Q: The target is flagellar export protein FliJ from Paracoccaceae: MKDRRLRQLLVLTDLIRDRSLENLRRAAAERDLTRALIAGLEAPPASDLPALAAAQVALSYQRWADERRRELNMQLARQMVSVAQRQAEARLAFGRAEVLHRLATPGRR

The starting antibody Fv, numbered sequentially along each chain, is: VH: QITLKESGPTLVKPTQTLTLTCTVSGFSLTDNGVNWIRQPPGKALEWLGVILIIGGKAYNAAFMSRLTITKDNSKNQVVLTMNNMDPVDTATYYCARAKRPVVLSPFDYWGQGTLVTVSS VL: DIQMTQSPSSLSASVGDRVTITCKASQDITYNLAWYQQKPGKAPKLLIYDTANRATGVPDRFSGSGYGTDFTFTISSLQPEDIATYFCQQYKSSPATFGQGTKLEIK

In silico complex, binder last:
């Protein structure tokens, strides 16, 4: 009975750890996409425009990009908090799984 | 409320010139570019071109030789002109607002579309 | 021109199901991908832009992911009003190009 309960706890603990790592991976991917979007605002997309039109578009683009950067920076701040929270959850789940695996291992270590 | 509406003839004979007008409301043509996109029956959408806020234009190279886009900011109108129409140009034609102030953009608002049939 | 290949071409699912549609670009488009919903006789509606950003008023059940050439659109819990054709669009390189669409039906 003790061996069966311990095996069931190990399975559950490993599932929780794996889920927490997947949640962290997903949150980090969202953060990294937002960083790429912000970096992409440095230069407008390439286009074949006459020089005068290109200069006028560049000014309009800059105003739009500044507003978009503000939006993305707020999004990034929320995503950084989410990543930090998922990191904390994963560390806890990993630590619990490590402890339980040690208890299940003969001779400890 | 942002709207776009396409208007013009629904039947055109081969070799004739198609002229479509997009009338916009709820935004200014000095703030957003407008694109023309078409959808042939049962096929993928095809981007035709864009007119930007300052009047700069870009066209899909496949249509460039027979395509002209103009606008009148005071009338809130964008006009598509396509020369030498052929039955393969039969499609639903849409105008759409660019989300970004450059040539390449997603389109956040679309007109209802107008079906143009090119037939003898 | 960058070709956009969608799969599947059609899909049947039940209300509440998770639905996944993929779009592959023939060249690297980084994050420059949008998803549209088009109902019969209506214009396309923008759902997702820049790979994963929901447009204003789009429900949380719609999401996107990917980078480079492989992109995924997901409806987490299918609703009856989600019957439509879904298209991807790239806007990295001129001309902008679209996938051929995925027709979604409810069983």
């Amino acid at each position: 009975m003790k061996d069966r309960r311990l095996r069931q706890l190990l399975v559950l603990t490993d599932l929780i750890r794996d889920r927490s790592l997947e949640n962290l991976r997903r949150a980090a991917a969202e953060r990294d996409l937002t960083r790429a979007l912000i970096a992409g605002l440095e230069a407008p997309p390439a286009s074949d425009l006459p020089a005068l039109a290109a200069a006028q578009v560049a000014l309009s683009y800059q105003r739009w990009a500044d507003e978009r950067r503000r939006e993305l920076n707020m999004q990034l701040a929320r995503q950084m908090v989410s990543v930090a929270q998922r990191q904390a959850e994963a560390r806890l789940a990993f630590g619990r799984a490590e402890v339980l695996h040690r208890l299940a291992t003969p001779g400890r270590r | 409320q942002i709207t776009l509406k396409e208007s013009g003839p629904t039947l055109v004979k081969p070799t004739q010139t198609l002229t479509l007008t997009c009338t916009v409301s709820g935004f200014s043509l000095t703030d957003n570019g407008v694109n023309w996109i078409r959808q042939p029956p049962g096929k993928a959408l095809e981007w035709l071109g864009v007119i930007l806020i300052i009047g700069g234009k870009a066209y899909n190279a496949a249509f460039m030789s027979r395509l002209t886009i103009t606008k009148d900011n005071s009338k809130n109108q964008v006009v598509l002109t396509m020369n030498n129409m052929d039955p393969v140009d039969t499609a639903t034609y849409y105008c759409a607002r660019a989300k970004r102030p450059v040539v390449l953009s997603p389109f956040d608002y679309w007109g209802q579309g107008t079906l143009v049939t090119v037939s003898s | 021109d960058i070709q956009m290949t969608q799969s599947p071409s059609s899909l049947s699912a039940s209300v509440g199901d998770r639905v996944t549609i993929t779009c592959k670009a023939s060249q690297d488009i980084t994050y420059n991908l949008a998803w549209y919903q088009q109902k019969p006789g209506k214009a396309p509606k923008l759902l997702i832009y820049d790979t994963a950003n929901r447009a204003t008023g789009v429900p949380d059940r719609f999401s996107g992911s990917g980078y480079g050439t492989d992109f995924t659109f997901t409806i987490s819990s299918l609703q009856p009003e989600d019957i439509a054709t879904y298209f991807c669009q790239q806007y990295k390189s001129s001309p902008a190009t679209f996938g051929q669409g995925t027709k979604l039906e409810i069983k």

A: All structures and changes in binding here are predictions, not measurements.

Q: The first trial is heavy P101M, at a CDR-H3 proline that rests against target Y61 and W64. In the model, does it tighten or loosen the complex?

A: It loosens the modelled complex greatly. No reliable pose emerges, so methionine's contacts are unknown. Proline's compact ring may both fit these aromatic residues and hold the loop in shape, which a flexible chain would struggle to do. The starting design remains the current lead.

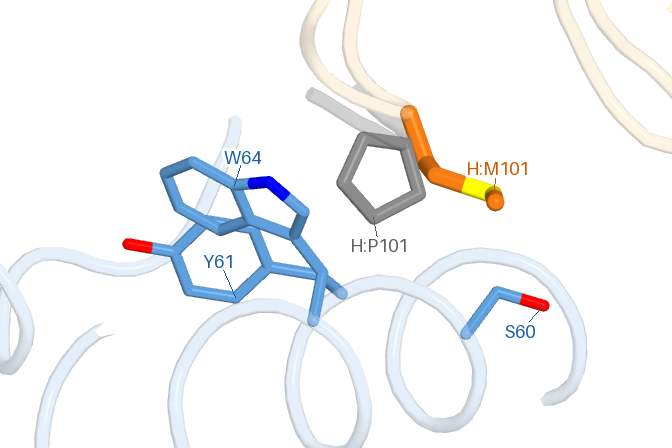
Heavy P101M beside target S60, Y61 and W64, with the old side chain gray, the new one orange and target residues blue. Throughout, dashed lines are the polar contacts of just the one model drawn; the text goes by what most predictions agree on, which may be fewer bonds.

Q: Heavy I54, in CDR-H2, touches target Q56. Does heavy I54V improve recognition?

A: No, predicted recognition is about the same, and the substitution is not kept. Valine still meets Q56 and also touches target A53, so isoleucine's extra carbon seems dispensable.

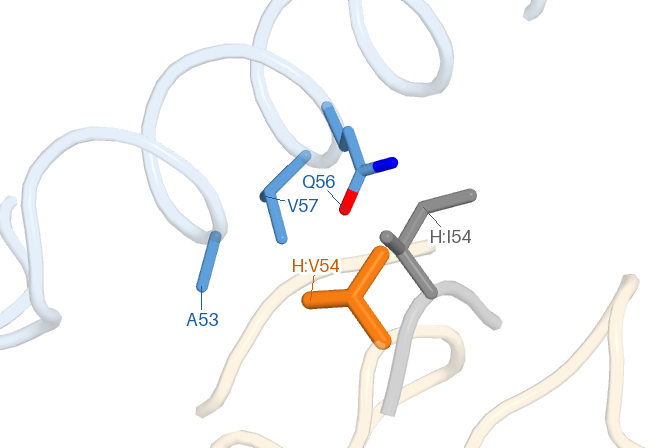
Heavy I54V with target A53, Q56 and V57.

Q: Light T51, in CDR-L2, lies against target L33. Does light T51Y make a better or a worse binder?

A: A worse one, by prediction, so threonine stays. The variant cannot be placed on the target with confidence. A tyrosine ring may be too large for the space beside L33.

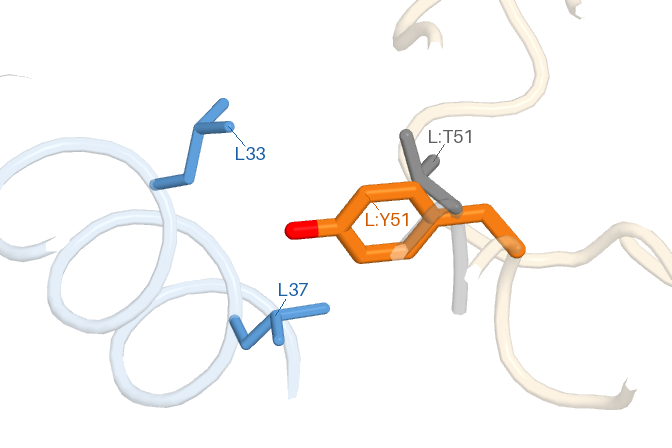
Light T51Y with target L33 and L37.

Q: Its neighbor, light A52, only grazes target L33. Does light A52I tighten or loosen the complex?

A: It tightens the modelled complex greatly, and this variant becomes the current lead. Isoleucine sits against L33, while light N53 gains hydrogen bonds to target R68 and Q75. The larger hydrophobic side chain probably fills space that alanine leaves open, and it may settle the loop so that N53 can reach its partners.

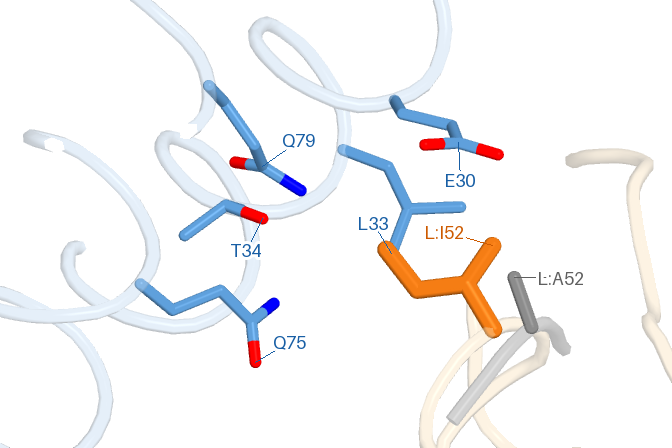
Light A52I with target E30, L33, T34, Q75 and Q79.

Q: With light I52 now against target L33, does light I52Y improve recognition?

A: No, predicted recognition worsens sharply, and isoleucine is retained. There is no dependable pose to inspect, but a long, flat ring may fit this spot less well than a branched aliphatic group.

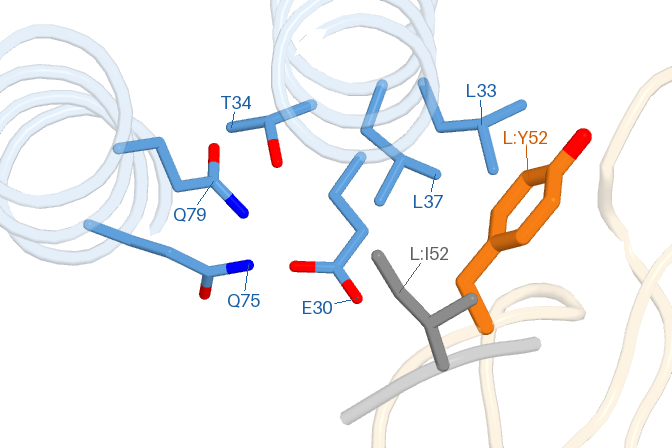
Light I52Y with target E30, L33, T34, L37, Q75 and Q79.

Q: Heavy V102, in CDR-H3, touches target P45, V57 and Y61, and light Y49, in the framework, leans on target R68. Do heavy V102A and light Y49L together make a better or a worse binder?

A: A worse predicted binder, so neither is kept. Alanine retains only P45, and leucine hardly reaches R68. Both smaller side chains give up packing, which likely explains the loss, though the cost cannot be divided between them.

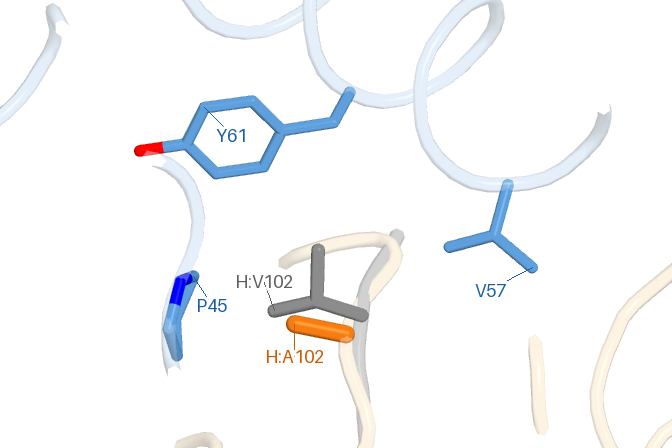
Heavy V102A with target P45, V57 and Y61.

Q: In the current lead, heavy P101 contacts target S60 and W64. Does heavy P101W tighten or loosen the complex?

A: The computed complex is far looser, and proline stays. Although tryptophan could in principle stack with W64, no convincing pose appears. Its bulk, or the loss of proline's backbone constraint, may disturb CDR-H3.

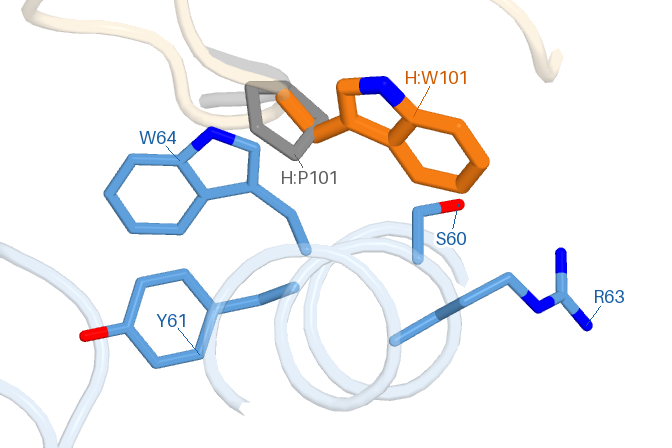
Heavy P101W, laid onto the earlier design's pose, with target S60, Y61, R63 and W64.

Q: Light D50, in CDR-L2, touches target L37 and forms a salt bridge with target R68. Does light D50Y improve recognition?

A: No, recognition is predicted to be much worse, so aspartate remains. The variant's placement is uncertain, but neutral tyrosine cannot form a salt bridge. Losing that charge pair while adding bulk is a plausible cause.

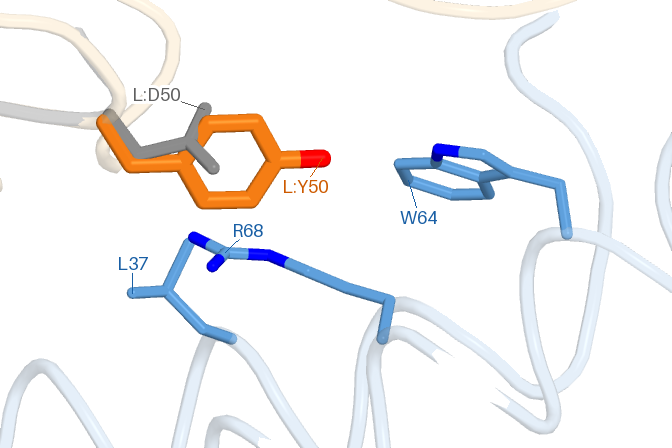
Light D50Y, laid onto the earlier design's pose, with target L37, W64 and R68.

Q: Heavy P101V puts valine where proline meets target S60 and W64. Is that a better or a worse binder?

A: A far worse one in the model, with no trustworthy pose, and the current lead stands. Valine is hydrophobic and close to proline in size, which suggests that the ring and its hold on the backbone matter more than volume alone.

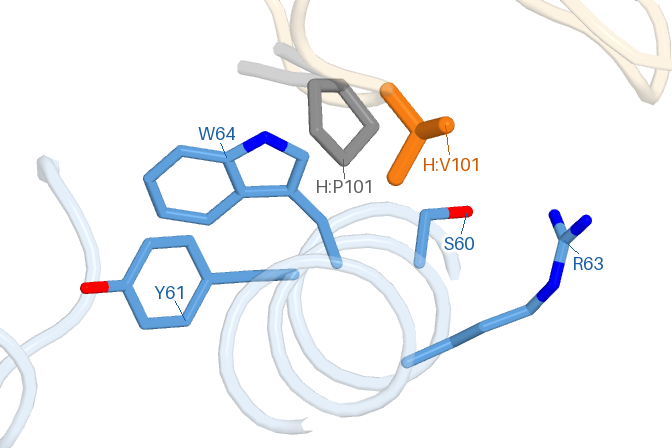
Heavy P101V with target S60, Y61, R63 and W64.

Q: Heavy I54 touches target Q56, and light T51 touches target L33. Does combining heavy I54V with light T51V tighten or loosen the complex?

A: It tightens the modelled complex, and both substitutions enter the current lead. Each valine keeps the same partner, so the contacts alone do not explain the gain. Swapping threonine's hydroxyl for a methyl may suit hydrophobic L33 without adding much bulk. The neutral result for heavy I54V alone also points toward light T51V, but that comes from a different background, and T51V is not assessed by itself.

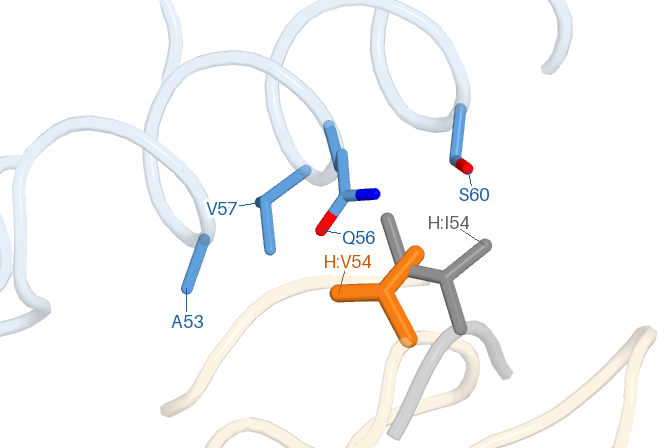
Heavy I54V with target A53, Q56, V57 and S60.

Q: Light I52 now lies against target E30 as well as L33. Does light I52H improve recognition?

A: No, predicted recognition falls steeply, and isoleucine stays. Histidine keeps L33 but loses E30. Its flat, polar ring is probably a poor replacement for aliphatic packing on this helix.

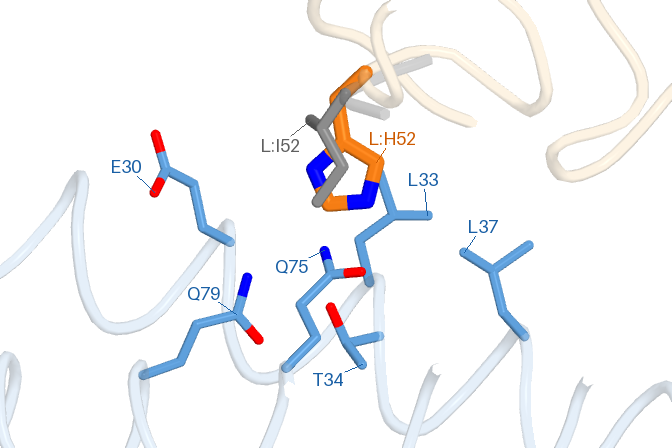
Light I52H with target E30, L33, T34, L37, Q75 and Q79.

Q: Heavy P101 still sits against target S60 and W64. Does heavy P101D make a better or a worse binder?

A: A much worse one, by prediction, so the current lead keeps proline. The pose is too uncertain to show what aspartate touches. A negative charge may be uncomfortable beside the largely nonpolar W64, but methionine, tryptophan and valine fare badly too, so losing the proline ring is the simplest shared explanation.

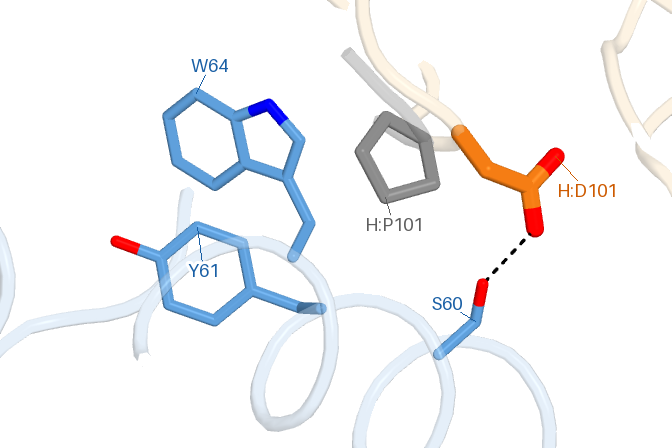
Heavy P101D with target S60, Y61 and W64.

Q: Heavy I53, in CDR-H2, rests on target S60, while light I52 meets target E30 and L33. Do heavy I53H and light I52Y together tighten or loosen the complex?

A: They loosen the computed complex, and neither is carried forward. Histidine keeps the S60 contact and adds a hydrogen bond to it. Tyrosine loses E30, lies against target L33 and Q75, and hydrogen bonds to target T34, Q75 and Q79. These extra bonds may not repay the cost of stripping water from polar groups and giving up isoleucine's fit. The paired trial leaves each substitution's share unclear.

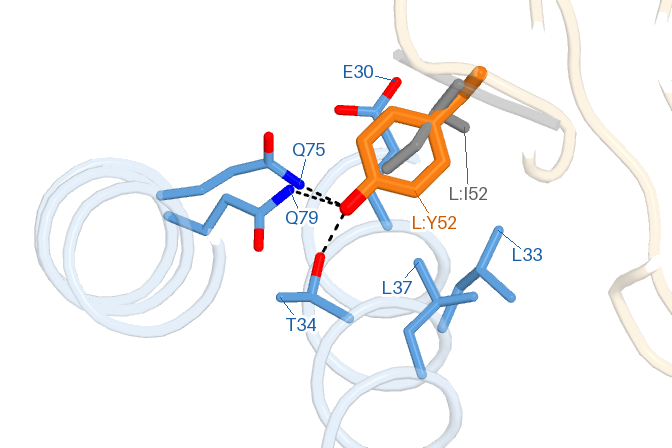
Light I52Y with target E30, L33, T34, L37, Q75 and Q79.

Q: Heavy K99, in CDR-H3, makes only glancing contact with target W64. Does heavy K99T improve recognition?

A: Yes, predicted recognition improves, and the substitution joins the current lead. Threonine also just brushes W64, and heavy R100 now lies near target R68, a pairing of like charges that would normally be unfavorable. The contacts therefore do not account for the gain. Removing a positive charge or adjusting the loop's shape may help indirectly.

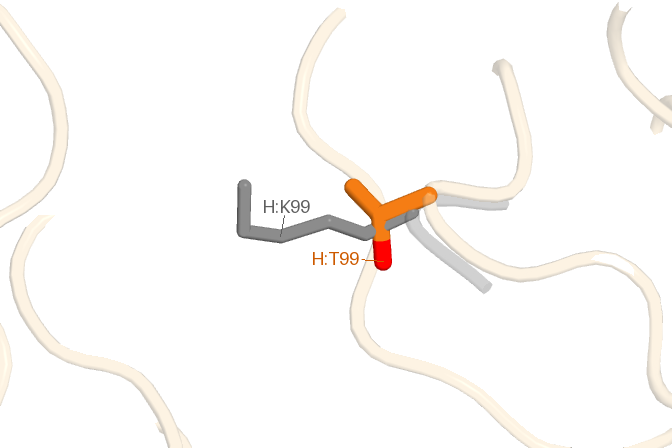
Heavy K99T, with no target residue close enough to be drawn.

Q: Heavy L104, further along CDR-H3, has no consistent contact with the target. Does heavy L104I make a better or a worse binder?

A: Neither; predicted binding stays comparable, and leucine is retained. Isoleucine finds no lasting partner on the target either, so exchanging these similar side chains probably leaves the interface undisturbed.

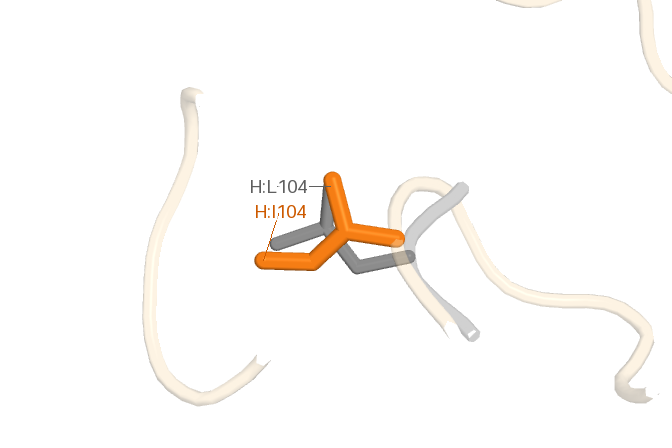
Heavy L104I, with no target residue near enough to appear.

Q: Heavy V102 touches target P45 and Y61, while light D50 meets target L37 and forms its salt bridge with target R68. Do heavy V102P and light D50P together tighten or loosen the complex?

A: They loosen the modelled complex severely, and neither is kept. No reliable pose is available. Proline cannot replace aspartate's charge, and its ring could distort either loop, but the two substitutions' effects cannot be separated.

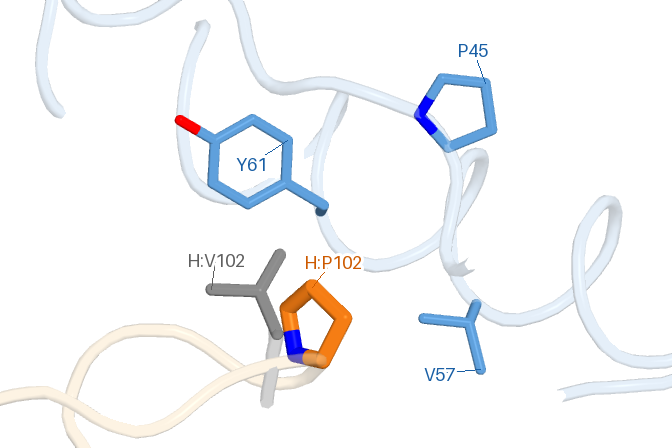
Heavy V102P with target P45, V57 and Y61.

Q: Which variant ranks best overall?

A: The one carrying heavy I54V and K99T with light T51V and A52I. It is predicted to bind far better than the starting design, and its interface is modelled with confidence. Its sequence is: VH: QITLKESGPTLVKPTQTLTLTCTVSGFSLTDNGVNWIRQPPGKALEWLGVILIVGGKAYNAAFMSRLTITKDNSKNQVVLTMNNMDPVDTATYYCARATRPVVLSPFDYWGQGTLVTVSS VL: DIQMTQSPSSLSASVGDRVTITCKASQDITYNLAWYQQKPGKAPKLLIYDVINRATGVPDRFSGSGYGTDFTFTISSLQPEDIATYFCQQYKSSPATFGQGTKLEIK

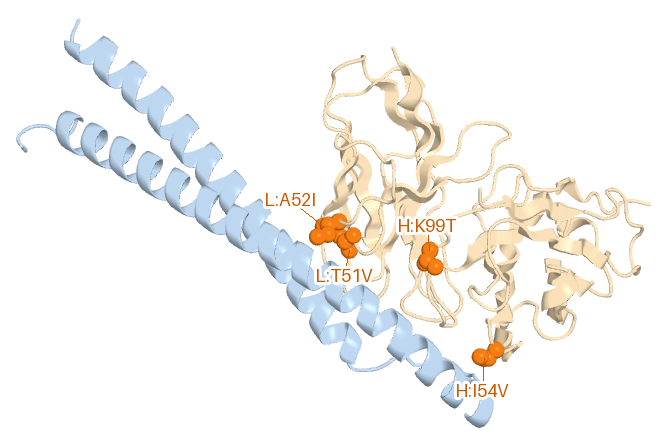
The whole final complex, with the target pale blue, the binder pale orange and the side chains that differ from the start as orange spheres.

Q: What does this target want from a binder?

A: On the light chain, the predictions favor branched aliphatic side chains against target L33: isoleucine at light 52 and, less certainly, valine at light 51. Light Y31 and Y67 cover the same patch. They also favor keeping the partners of target R68, with aspartate at light 50 for the salt bridge and asparagine at light 53 for hydrogen bonds to it and to target Q75.

On the heavy chain, they favor proline at 101, against target S60 and W64. Valine at heavy 102, against target P45 and Y61, looks worth keeping, though it is changed only in paired trials. Heavy 54 accepts valine or isoleucine, heavy 104 accepts leucine or isoleucine, and threonine is preferred to lysine at heavy 99.

The predictions argue against replacing heavy P101, putting aromatic rings at light 50, 51 or 52, or shrinking heavy V102 and light Y49 together. Extra hydrogen bonds alone are no assurance of better predicted binding when they displace well-fitted hydrophobic side chains.